# Reading a minibinder interface, side chain by side chain

Our target was a DUF262 domain-containing protein from Microdochium, possibly just one domain of it: MPSALYDHLYSLASQHASGRDLFAIRHSSAIHKWGHAHALSQHPSLRHELTNEGLAAHFKSTGSLLISCPGKVHSIMVDEHQRLATIWMSYFLTTIAEEGKAEAHREVVENDLIWTLKFSGEPEERLEEIKIVESVEFIDPTASGRANELLRKAGIEIKADVVGGLGVVLPST

We began with this 67-residue minibinder: SKEKVDRLMELAKRLQEDGNEKDFKEARRLLNQLDDDDGVDPETLITLYEVFWNYLMMTPEERRARD

Predicted starting complex, target first:
């Protein structure tokens, strides 16, 4: 039987997955990190922890390359004792490379990813005061590779060492 | 510029309610033109980027309903 804490953490994770009022449920000092430990060891620029401002800028950088990216949640798991949640979801990306095509002919790239969230647990904290203090995103490098390929073939410049907001895919080889 | 920021805030308000694809494309263009000298505080930038992202996450059906 789910506890009130479990239900609340689940609702925060669900809200995070929707992107709606995302920064309202993040602690002001929250950090965002990239998963994929081996890929990060090869790309020092990806080891940088992002503040909320950095994460928001990342959304803008990625979003500038997109027409749309609706999401679908596959599952959410909550461990109330560790104050953790895992979100398995997909973003369905349509890049700006497709803008010249009729909607029915635009390629959609599924970015099948995982978020992990850590929640605050201060003494005397009420449920409504709980915030996300850390997020880690494990992105789908095959989706990133395909999206980048579509953009490149359309003549859209992508910086070599930028995670195009779509993954830890090596930007150029 | 103050005019660019004021217009972005107006577009963000529209996009949160009933703004459409035309409003989104204008907001995208203005957001791409912002630089550090425009004097936008971090909390305002977070709001603007979040509204931009939320529109991108709308389903095709939801976006068509805005037209």
């Amino acid at each position: 039987m789910p506890s009130a804490l479990y239900d609340h953490l689940y609702s925060l994770a669900s809200q995070h997955a929707s992107g709606r009022d995302l920064f309202a449920i993040r602690h002001s000092s929250a950090i965002h990190k990239w998963g994929h430990a081996h890929a990060l060891s090869q790309h020092p620029s990806l080891r940088h922890e992002l503040t909320n401002e950095g994460l928001a800028a990342h959304f803008k950088s990625t979003g500038s390359l997109l027409i749309s990216c609706p999401g679908k949640v596959h599952s959410i798991m909550v461990d109330e004792h560790q104050r953790l949640a895992t979100i398995w979801m997909s973003y369905f990306l349509t890049t700006i490379a497709e803008e010249g095509k009729a909607e029915a002919h635009r390629e959609v790239v599924e970015n099948d990813l995982i978020w992990t969230l850590k929640f605050s647990g201060e003494p005397e904290e009420r449920l409504e005061e709980i915030k996300i203090v850390e997020s880690v995103e494990f992105i789908d490098p095959t989706a990133s590779g395909r999206a980048n390929e579509l953009l490149r073939k359309a003549g859209i410049e992508i910086k070599a060492d930028v995670v195009g907001g779509l993954g830890v895919v090596l930007p150029s080889t | 510029s103050k005019e660019k920021v004021d217009r972005l805030m107006e577009l963000a308000k529209r996009l949160q309610e009933d703004g459409n694809e035309k409003d989104f494309k204008e907001a995208r263009r203005l957001l791409n033109q912002l630089d550090d000298d425009d004097g936008v505080d971090p909390e305002t930038l977070i709001t603007l980027y979040e509204v931009f992202w939320n529109y991108l996450m709308m389903t095709p059906e939801e976006r068509r309903a805005r037209d």

The site took in the target's S18–A24 stretch, its helical surface from N52 to L65, and the following loop, L66–P70. The binder's third helix lay across it, supported by the second and fourth.

Every structure and outcome here was computed, with a prediction standing in for an assay. We compared each candidate with the parent, the best design so far. Residues belong to the binder unless assigned to the target.

## Candidate 1

Let's start in helix 4, with R63→A/R64→F. R63 hydrogen-bonded to the backbone of target I67, and R64 formed a salt bridge with target E103. Due to this pair, the predicted interaction was severely undermined. Neither new residue made steady contact, so losing one or both polar links probably mattered.

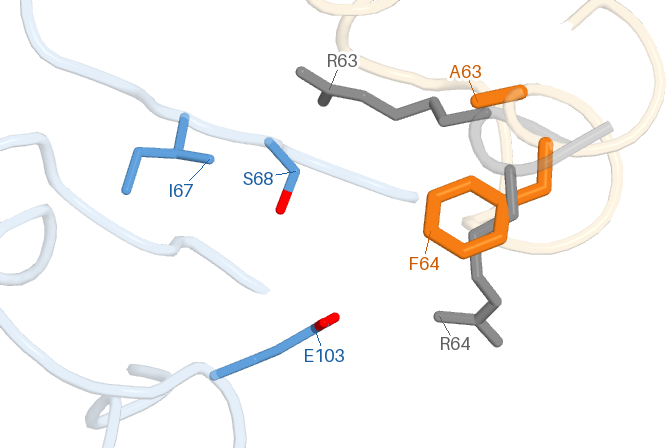
R63→A/R64→F near target I67, S68 and E103, with old side chains gray, new ones orange and target residues blue. Throughout, dashed lines are the polar contacts of just the one model drawn; some don't hold up in repeat predictions, and the text doesn't count them.

## Candidate 2

Next came I46→P/E50→H/M57→I/T59→W. I46 rested against target F23, N52, E53 and A56, and E50 hydrogen-bonded to the target's D21–F23 backbone. M57 met target S18 and Y91, while T59 grazed target P70.

With these in place, modelled binding fell steeply. P46 kept only target F23 and A56, H50 and I57 shifted toward target G19, and W59 reached target P70 and F92. Proline may have disturbed helix 3, though we couldn't separate the four effects.

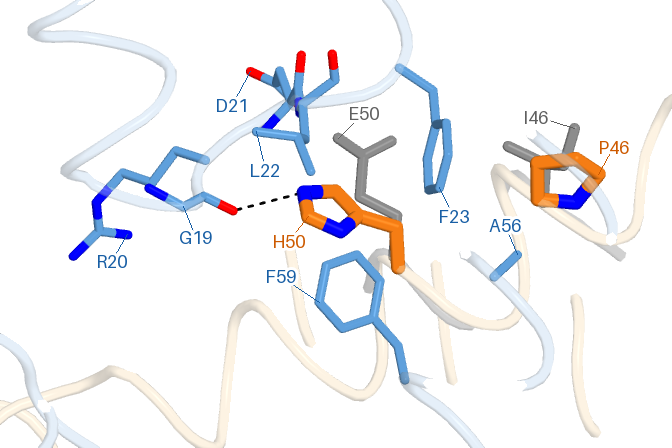
E50→H and I46→P beside target G19–F23 and A56.

## Candidate 3

Now take K25→L/L56→Q. K25 brushed target E99, whereas L56 nestled against target G63 and L66–S68, its backbone bonded to target C69. Under this pair, predicted affinity went down sharply. Q56 kept that bond and added others, but packed only against target G63. Hydrogen bonds seemed a poor substitute for leucine's nonpolar fit.

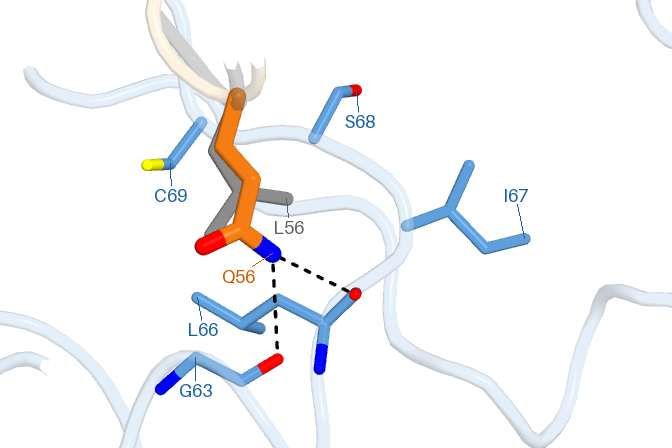
L56→Q with target G63 and L66–C69.

## Candidate 4

E50→Y stood alone, removing an acid that bonded to the target's backbone but sat near the like-charged target D21. With it, the modelled binder appeared to bind less tightly. Tyrosine hydrogen-bonded to target D21 and reached target R20, but lost the backbone bond to target F23. Perhaps the ring was too bulky here.

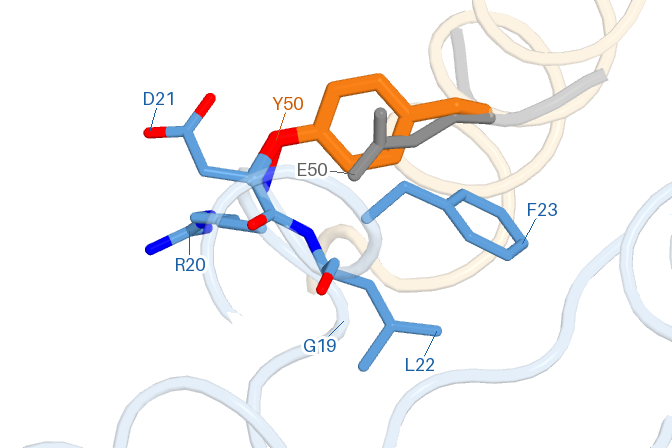
E50→Y beside target G19–F23.

## Candidate 5

I46→Q/M57→P replaced two nonpolar residues, the first covering target F23 and A56, the second target S18 and Y91. With both made, the prediction was that binding would be much poorer. No reliable bound arrangement emerged. Lost hydrophobic packing and a proline in the helix were both plausible causes.

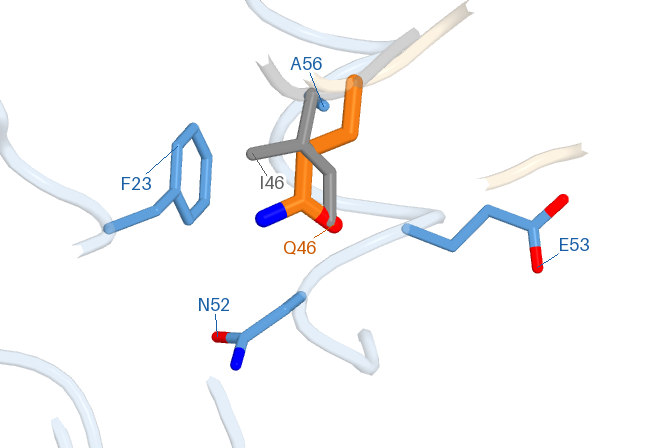
I46→Q with target F23, N52, E53 and A56.

## Candidate 6

We turn to the loops, with D35→S/M58→L. D35 had no lasting contact, and M58 only skimmed target P70. Due to these replacements, the computed interaction was reinforced, and this became the parent. Both positions stayed peripheral, although R63 now leaned on target S68. The contacts didn't really explain the gain.

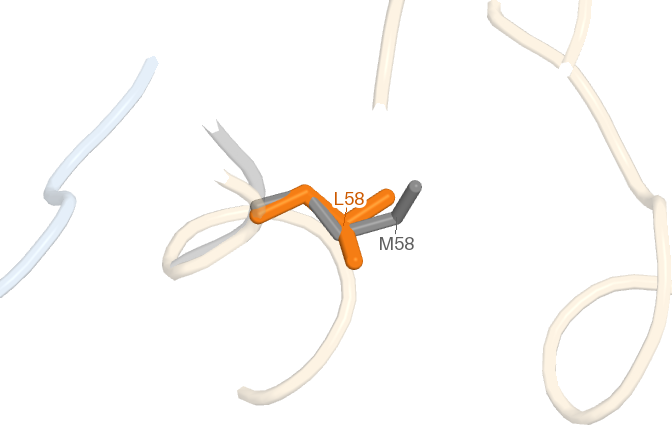
M58→L, with no target residue close enough to draw.

## Candidate 7

Now consider W53→M/L56→D. W53 lay against target F59, G63, L66 and C69, with L56 alongside on target G63, L66 and I67. With the pair in place, predicted binding fell drastically. The binder found no dependable placement. Removing a broad ring and burying a charge could each have spoiled this nonpolar patch.

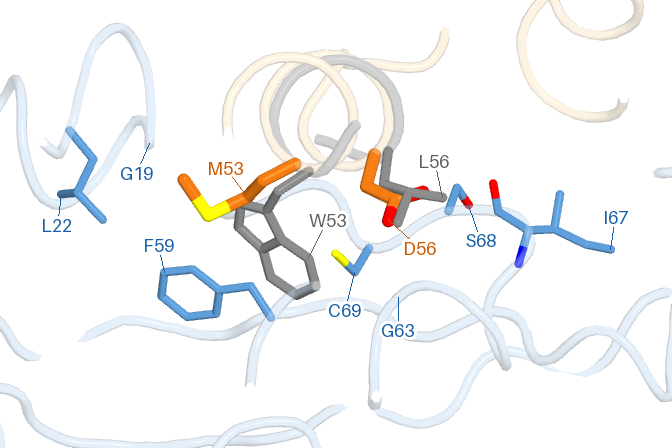
L56→D/W53→M near target F59, G63 and I67–C69.

## Candidate 8

L45→K changed a leucine that scarcely reached target E53. Under this replacement, predicted affinity went up, giving us a new parent. K45 formed a salt bridge with that glutamate, which likely outweighed the loss of two contacts, N32 with target K60 and R63 with target S68.

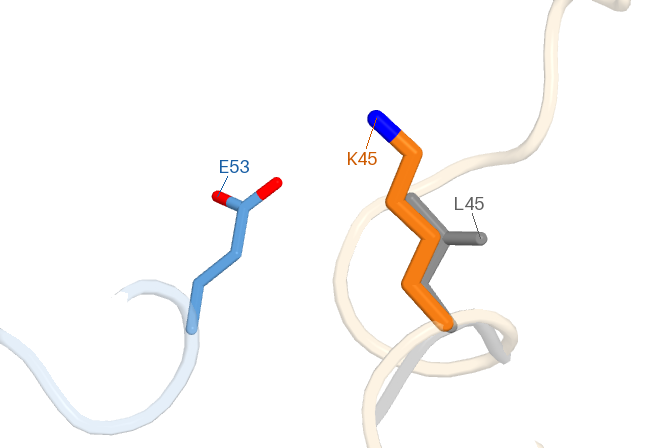
L45→K beside target E53.

## Candidate 9

E3→A concerned a helix 1 residue without steady target contact. With it, the binder appeared, in the model, to bind about as tightly, so the parent stayed. Alanine made no lasting contact either, presumably leaving little to gain or lose.

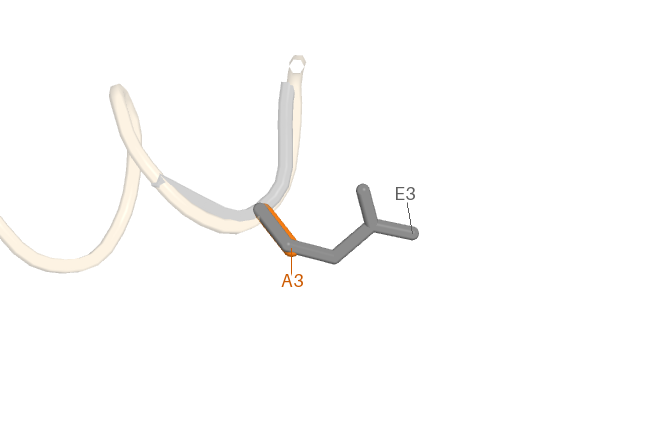
E3→A, with no target residue within drawing range.

## Candidate 10

Then came N32→E/P42→S/L56→M/R64→E. N32 grazed target K60 and S64, P42 met target E53, and L56 covered target G63, L66 and I67. R64, in this parent, held nothing steadily.

With all four made, binding was expected to be poorer. M56 kept leucine's contacts and S42 hydrogen-bonded to target E53, while the new glutamates gained nothing. But F52 lost target S64 and W53 lost target L66, suggesting a looser central fit.

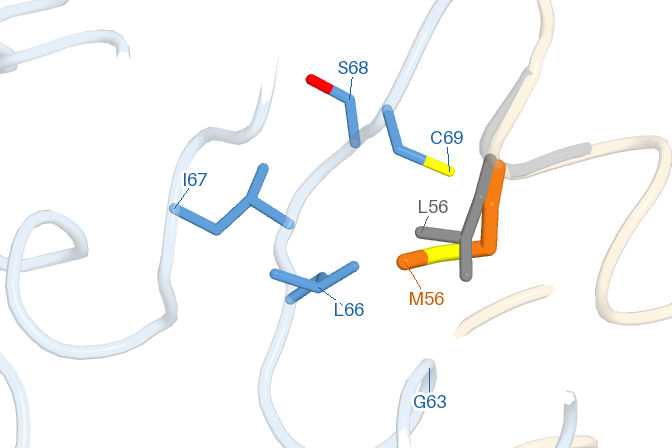
L56→M against target G63 and L66–C69.

## Candidate 11

In L31→V/I46→L/L56→D/M57→K, L31 had only brushed target K60, while the other three packed against the target, at F23, G63 and Y91 respectively, among other residues. Due to this set, the predicted interaction was badly undermined. No trustworthy complex formed. Charges at two nonpolar positions were my main suspects, so this told us little about I46→L itself.

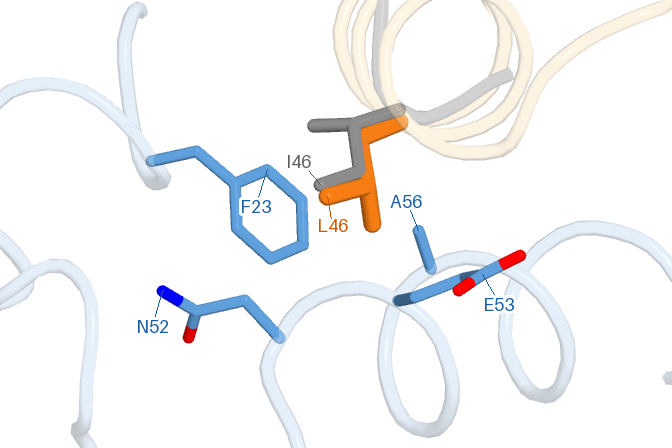
I46→L near target F23, N52, E53 and A56, with the variant laid onto the parent's pose.

## Candidate 12

In helix 2 we had R28→H/L31→Y. R28 bonded to the backbone of target L66 and paired with target E99; L31 just reached target K60. With these in place, modelled binding fell a long way.

H28 lost both links and rested on target S64. Y31 pressed against target K60, while F52 lost target K60 and G63, and K45 lost its salt bridge. Histidine may have been too short, or tyrosine too intrusive.

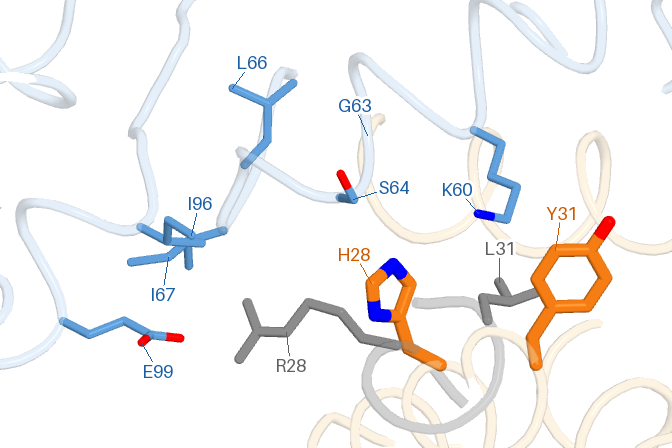
R28→H/L31→Y near target K60, S64, L66 and E99.

## Candidate 13

What about P42→R/F52→N? P42 touched target E53, and F52 covered target K60, G63 and S64. Under this pair, predicted affinity held roughly steady, and we kept the parent. R42 formed a salt bridge with target E53, while position 52 lost steady contact. A gain may have offset a loss, or neither mattered much.

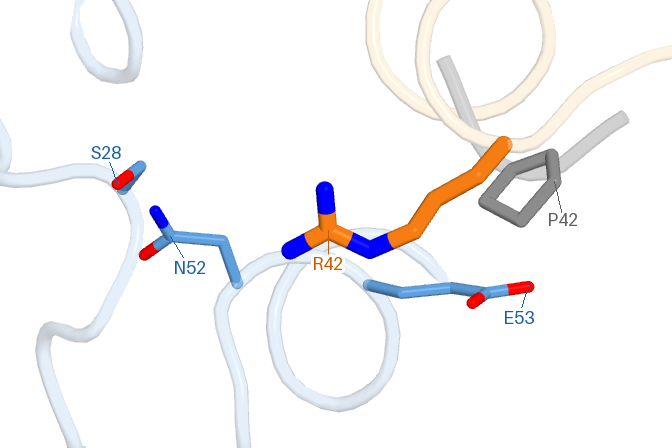
P42→R near target S28, N52 and E53.

## Candidate 14

R28→Q/E50→G altered two residues that bonded to the target's backbone, at L66 and D21–F23 respectively. With these, the modelled binder appeared to bind about as tightly, leaving the parent unchanged.

Q28 kept the bond to target L66 without the salt bridge, G50 hardly met target F23, and N54 settled against target G19. Apparently glutamate's bonds were dispensable here, perhaps because they came with repulsion from target D21.

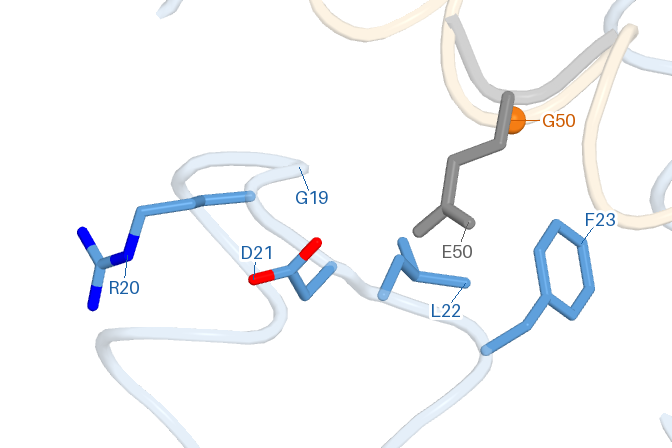
E50→G beside target G19–F23.

## Candidate 15

L31→I/I46→P/E50→P/L56→K changed a light contact with target K60, two residues on target F23, and the leucine on target G63. With these made, binding was expected to be far poorer. The model offered no convincing placement. Two prolines could have broken helix 3, and lysine probably suited the leucine's niche badly.

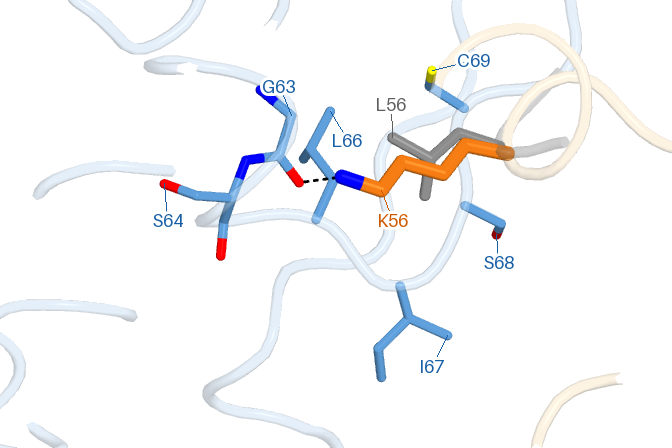
L56→K near target G63, S64 and L66–C69.

## Candidate 16

Next was Q16→K/V40→A/P42→A/N54→G. Q16 and V40 had no steady contacts, P42 lay on target E53, and N54 skirted target G19–D21. Due to this combination, the predicted interaction was reinforced, and we carried all four forward.

K16 formed a salt bridge with target D21. A40 stayed clear, A42 kept proline's contact, and G54 grazed only target G19. The bridge offered a plausible explanation, though it was never tested alone.

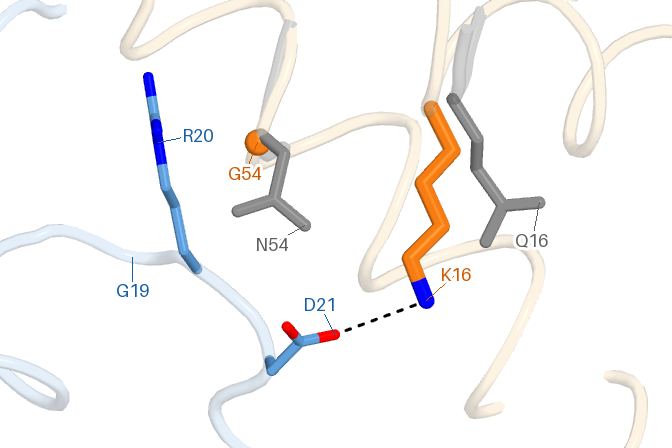
N54→G and Q16→K near target G19, R20 and D21.

## Candidate 17

S1→G/A27→F involved two residues lacking steady target contact. With them in place, computed binding rose, and this became the parent. Neither new residue engaged the target steadily. However, R28 traded its salt bridge for backbone bonds to target G63 and S64, and L31 packed against target K60. Phenylalanine may have subtly repositioned helix 2.

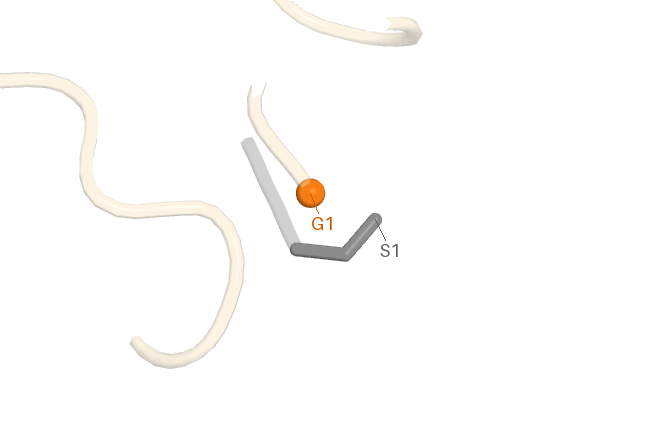
S1→G, with no target residue near enough to show.

## Candidate 18

N32→D replaced an amide that lightly touched target K60 and S64. Under it, predicted affinity held about steady, so the parent remained. D32 did form a salt bridge with target K60, but competition from water may have cancelled the benefit.

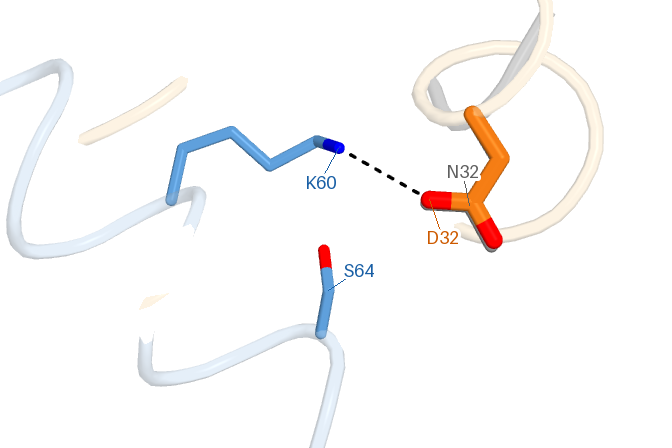
N32→D beside target K60 and S64.

## Candidate 19

F52→L/L56→A shrank two side chains, one on target K60, G63 and S64, the other on target G63 and S68. With both, the binder appeared to bind less tightly in the prediction.

L52 lost target S64, and position 56 kept only its backbone bond to target C69. R28 and W53 also shed contacts. Since removing F52 had been tolerated alongside P42→R, I suspected the missing leucine more.

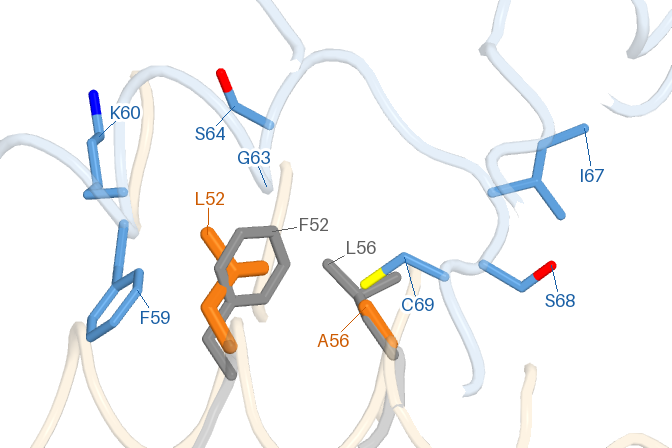
F52→L/L56→A near target K60, G63, S64 and I67–C69.

## What this target wants

Our best design was candidate 17, with a confidently modelled interface and predicted binding far better than at the start: GKEKVDRLMELAKRLKEDGNEKDFKEFRRLLNQLSDDDGADAETKITLYEVFWGYLMLTPEERRARD

It carried S1→G/Q16→K/A27→F/D35→S/V40→A/P42→A/L45→K/N54→G/M58→L.

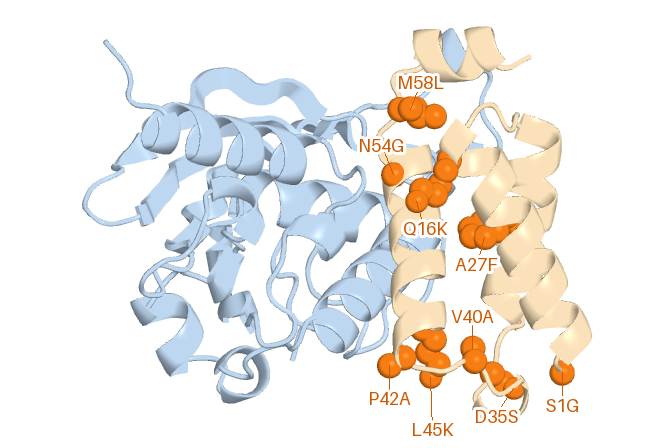
The final complex, target pale blue and binder pale orange, with side chains that differ from the start as orange spheres.

So what did the predictions favor? Above all, an intact helix 3 with a hydrophobic face: I46 on target F23 and A56, aromatic Y49 on target A56, A57 and K60, the broad W53 ring on target F59 and its neighbors, L56 on target G63, and M57 on target Y91. Every candidate altering I46, W53, L56 or M57 fared worse, although always with other replacements, and Y49 went untested.

Around that face, they favored long polar side chains reaching the target's backbone: arginine or glutamine at 28 for target L66, and arginine at 63 for target I67. Lysines near target D21 and E53 came with gains, though K45's bridge wasn't among the final contacts, and a new salt bridge didn't guarantee improvement. Positions 50 and 52 were more forgiving, tolerating glycine and asparagine respectively in paired replacements.

The predictions argued against prolines within helix 3, a bulky ring at 50, charges on the hydrophobic face, and a polar or tiny side chain at 56.